The target was the ATP-grasp domain of the carbamoyl phosphate synthase large chain from Escherichia coli.

Target sequence: QHAVERLKLKQPANATVTAIEMAVEKAKEIGYPLVVRPSYVLGGRAMEIVYDEADLRRYFQTAVSVSNDAPVLLDHFLDDAVEVDVDAICDGEMVLIGGIMEHIEQAGVHSGDSACSLPAYTLSQEIQDVMRQQVQKLAFELQVRGLMNVQFAVKNNEVYLIEVNPRAARTVPFVSKATGVPLAKVAARVMA

Starting minibinder sequence: RGNVIRELESDEMEAYRAEDFIDLYLDVGGYKYLVDLDLEGPEPTMQVIFVPPYEVEPVRELARKYPRYSSILERAVRVLERVR

The structures and effects described here were predicted by a structural model and have not been verified by measurement.

## Mutant 1: L34Y and V48I

Carrying L34Y in strand 4 and V48I in strand 5, the binder was predicted to attach about as firmly as the starting sequence. Neither version could be placed reliably on the target, so there were no contacts to interpret. The starting sequence remained the working design.

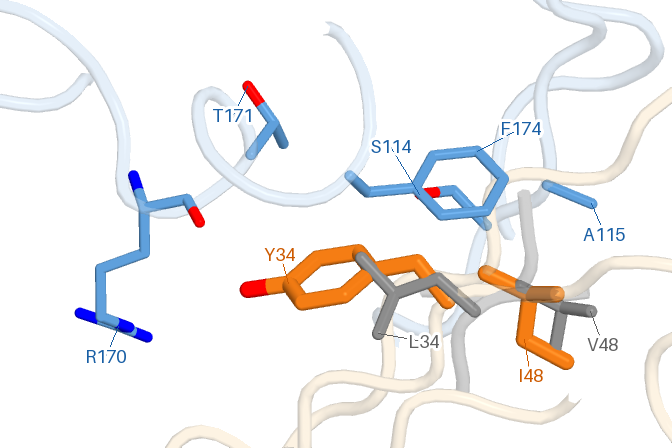
Binder edits L34Y and V48I near target S114, A115, R170, T171 and F174, with old side chains gray, new ones orange and target residues blue. Dashes in these pictures mark polar contacts in a single prediction; the text counts only contacts that most of the models share.

## Mutant 2: F21Y and F50Y

The binder with F21Y and F50Y was a comparable predicted hit to the working design. Each edit added a hydroxyl to an aromatic ring, in strands 3 and 5 respectively. The binding mode stayed uncertain, and the pair was set aside.

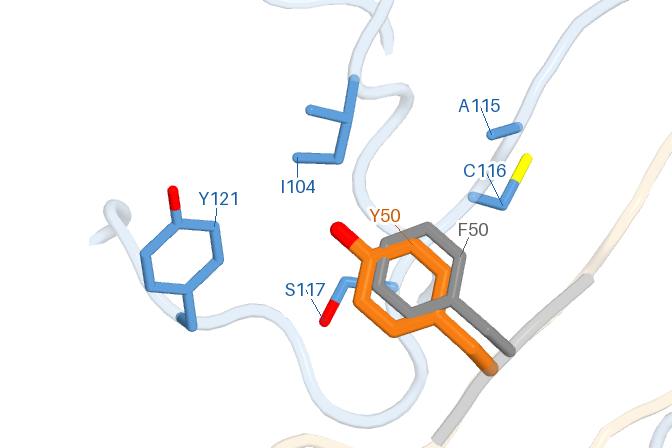
Binder edit F50Y near target I104, A115, C116, S117 and Y121.

## Mutant 3: V48I

The model indicated that V48I alone left binding about the same. Adding a carbon to this branched side chain produced no trustworthy placement on the target, and the edit was not kept.

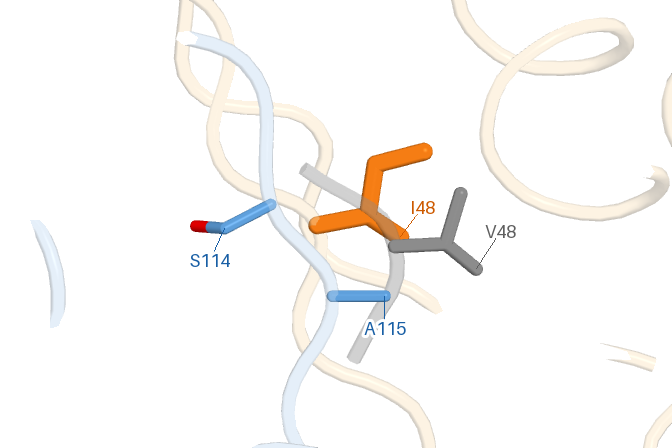
Binder edit V48I beside target S114 and A115.

## Mutant 4: F21Y

After F21Y, the binder showed a slight predicted gain in affinity over the working design. A credible complex emerged, with binder Y21 resting against target R170, plausibly because an aromatic ring lies well along arginine's flat, charged end. Since the same edit had brought no gain alongside F50Y, the hydroxyl at binder position 50 may have offset it. F21Y was carried forward.

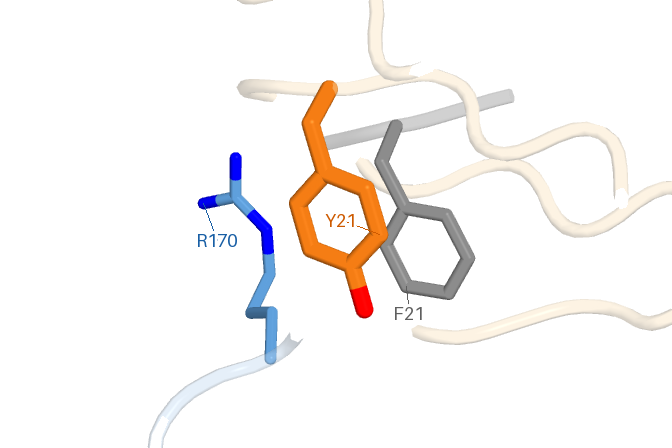
Binder edit F21Y beside target R170.

## Mutant 5: D23W and F50Y

For D23W with F50Y, the predicted call was reduced binding. Binder D23, in strand 3, had only grazed target R170. Binder F50 had sat against target I104, C116 and S117, its backbone hydrogen-bonded to those of C116 and L118.

The mutant could no longer be positioned with confidence. Losing an acid near arginine or pushing a hydroxyl into a largely nonpolar patch could each have contributed. Both edits were dropped.

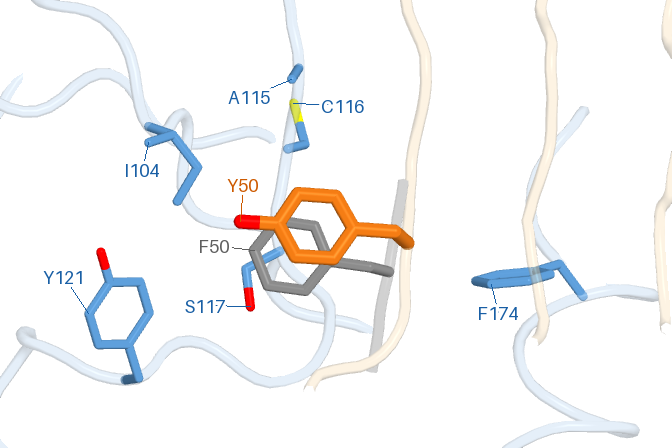
Binder edit F50Y among target I104, A115, C116, S117, Y121 and F174.

## Mutant 6: D23W and M46K

Carrying D23W and M46K, the binder was expected to attach less firmly. Binder M46, in strand 5, had leaned on target D113 and made backbone hydrogen bonds to D113 and S114. Although lysine could in principle pair with that aspartate, the placement again became unreliable. D23W, shared with the previous mutant, was a reasonable suspect but was never tested alone. The working design was unchanged.

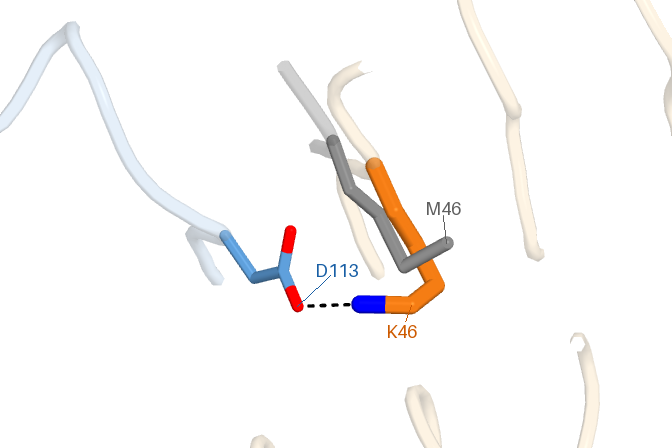
Binder edit M46K beside target D113.

## Mutant 7: I49F and P52L

The binder with I49F and P52L was a stronger predicted hit than the working design. In strand 5, F49 met the same target residues as isoleucine had (M101, C116, T171 and F174), offering this mostly hydrophobic patch a broader surface. In the following loop, binder P52 had merely brushed target S117, L118 and P119. L52 lay against target S117 and Y121 and formed a backbone hydrogen bond with L118.

Proline lacks a backbone NH, so replacing it may have extended the pairing between binder and target strands. Binder K32, L34 and Q47 lost packing against target F174, T171 and C116, respectively. Both edits were kept, their separate contributions unknown.

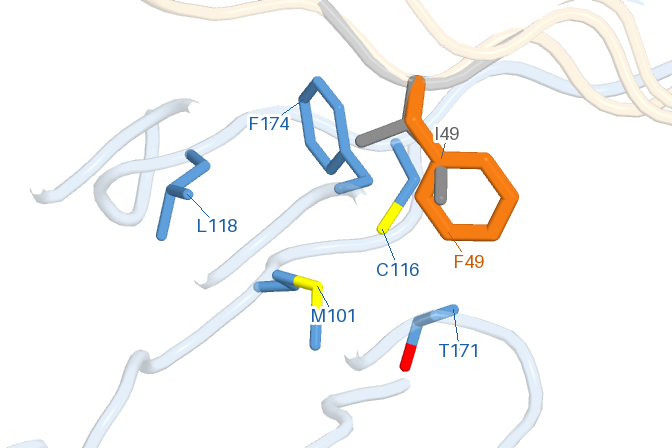
Binder edit I49F among target M101, C116, L118, T171 and F174.

## Mutant 8: E12D and L34W

According to the model, E12D with L34W strengthened the interface. Binder loop position 12 had no stable target contact before or after. In strand 4, L34 had touched only target F174, whereas W34 spanned R170, T171 and F174. Tryptophan's large ring suits both aromatic and arginine neighbours, making it the likelier contributor, though it was not tested alone.

Elsewhere, binder Y25, R75 and R82 gained packing with target K177, H110 and V109, respectively, while binder Y21, F49 and V79 lost it with R170, M101 and D113. Both edits entered the working design.

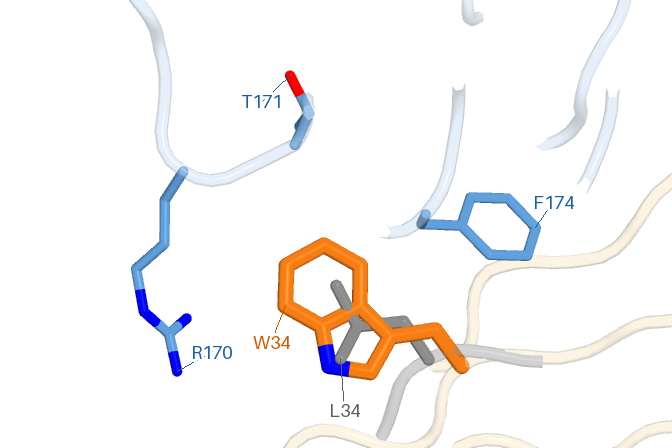
Binder edit L34W beside target R170, T171 and F174.

## Mutant 9: R1G and I22T

After R1G and I22T, the binder showed a slight gain in computed affinity. Neither the N-terminal residue nor position 22 in strand 3 touched the target consistently in either form. Binder V79 regained contact with target D113, and binder R82 lost contact with target V109, but these shifts did not explain the gain. Both edits were retained.

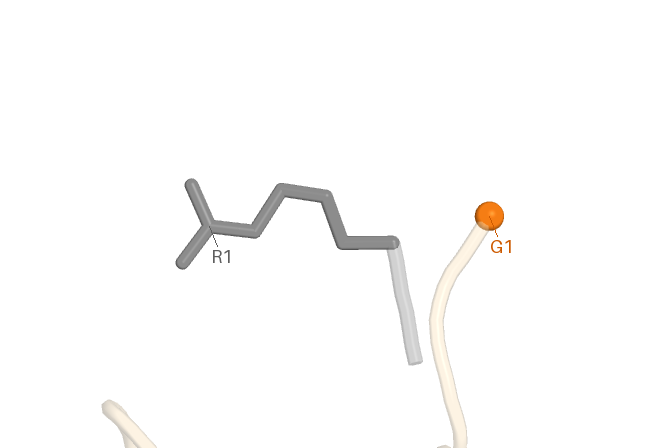
Binder edit R1G, with the old binder overlaid on the new pose and no target residue near enough to draw.

## Mutant 10: M46V and Y54L

The predicted call on M46V with Y54L was enhanced binding. Binder V46 preserved methionine's backbone hydrogen bonds to target D113 and S114, and binder loop position 54 made no lasting contact either way. Valine favors strand conformations and might have steadied the pairing, though the direct contacts offered no explanation.

Farther away, binder F49 reached target H103, and binder K32 and R82 gained hydrogen bonds to the backbones of target K177 and G108, respectively. Binder L52 lost its packing with target S117. Both edits were carried forward.

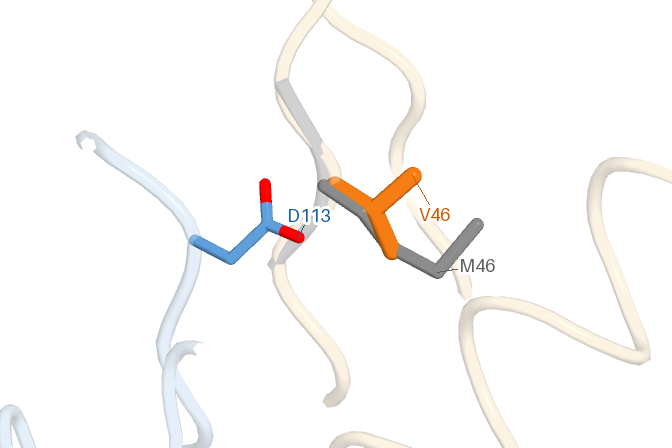
Binder edit M46V beside target D113.

## Mutant 11: F49I and L52P

Carrying F49I and L52P, which restored the starting residues, the binder was predicted to attach less firmly. I49 still met target C116, T171 and F174 but no longer reached M101 or H103. P52 gave up the backbone bond to target L118 and the packing against P119 and Y121, leaving only glancing contacts.

Binder K32, W34 and Q47 also lost interactions, and gains that included a salt bridge from binder D38 to target R170 did not compensate. This agreed with mutant 7, and the working design kept F49 and L52.

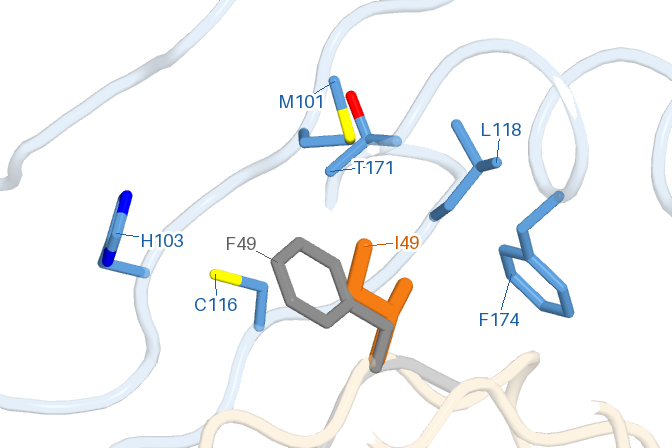
Binder edit F49I among target M101, H103, C116, L118, T171 and F174.

## Mutant 12: E14Q and V79L

The binder with E14Q and V79L was a weaker predicted hit than the working design. In strand 2, E14 had formed a salt bridge with target K177, which neutral glutamine reduced to a hydrogen bond. In helix 2, V79 had fitted against target A107 and A115, whereas the longer leucine met Q106, D113 and S114.

Nearby, binder R82 traded its contacts with target A107, G108 and V109 for a hydrogen bond to Q106. Either the lost charge pair or a shifted helix could have caused the decline. Neither edit was kept.

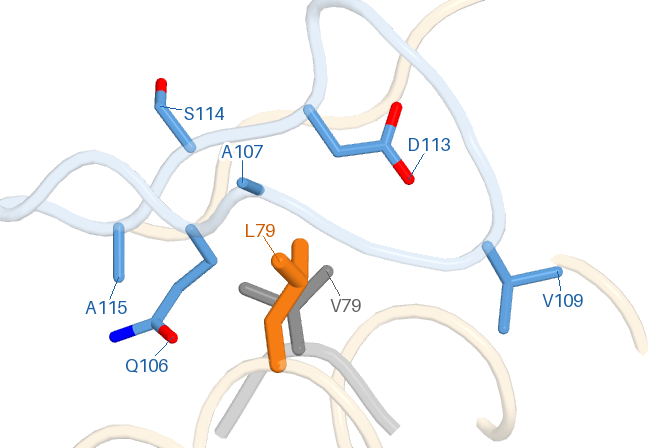
Binder edit V79L near target Q106, A107, V109, D113, S114 and A115.

## Mutant 13: Y21W and K32M

The model suggested that Y21W with K32M left the interface about as strong. Binder Y21 had been resting on target R170 again, but W21 only skimmed it. In strand 4, M32 replaced lysine's hydrogen bond to the target K177 backbone with packing against K177 and A178. Small gains and losses may have balanced, and the working design stayed as it was.

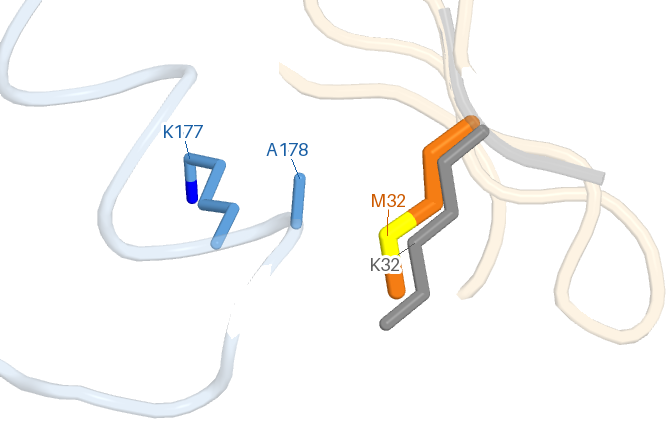
Binder edit K32M beside target K177 and A178.

## Mutant 14: Q47N and R82L

After Q47N and R82L, the binder showed approximate parity in predicted affinity with the working design. In strand 5, the shorter N47 kept a hydrogen bond to target S114 but lost the one to H103. In helix 2, L82 lay against target A107 and G108, giving up arginine's bond to the G108 backbone and its contact with V109.

Binder V83 also parted from target Y121. New contacts from binder R75 to target H110 and binder R78 to target V109 may have compensated. The edits were not adopted.

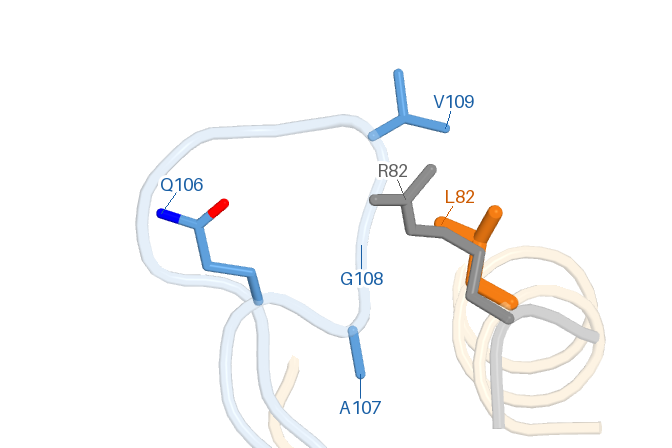
Binder edit R82L near target Q106, A107, G108 and V109.

## The resulting design

The best design was mutant 10, carrying R1G, E12D, F21Y, I22T, L34W, M46V, I49F, P52L and Y54L. It was predicted to bind far better than the start, with moderate confidence in the modelled interface.

Final sequence: GGNVIRELESDDMEAYRAEDYTDLYLDVGGYKYWVDLDLEGPEPTVQVFFVLPLEVEPVRELARKYPRYSSILERAVRVLERVR

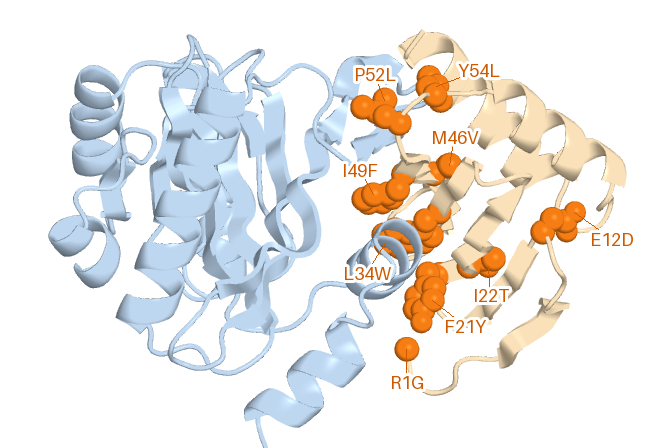
The final complex, with the target pale blue, the binder pale orange and side chains that differ from the start as orange spheres.

The predictions favored a binder whose backbone at positions 46, 48, 50 and 52 paired with the target strand from S114 to L118. Hydrophobic side chains flanked that pairing: binder F49 toward target M101, H103 and F174, F50 toward I104, and L52 toward P119 and Y121. Beside them, the broad ring of binder W34 covered target R170, T171 and F174.

Around this core, the favored design placed acids opposite the target's basic residues, with binder E14 at K177 and binder D23 and D36 at R170. Binder Y25 and Y21 laid their rings against those same residues. On helix 2, compact V79 faced target A107 and A115, and R75 paired with target D113.

Binder positions 21, 32, 47 and 82 tolerated the paired substitutions tried in mutants 13 and 14. The predictions disfavored proline at binder position 52 with a smaller residue at 49, a neutral residue at 14 with a longer one at 79, and tryptophan at 23 with either tyrosine at 50 or lysine at 46. Each of these cautions applied to the pair, since the results did not establish which edit was responsible.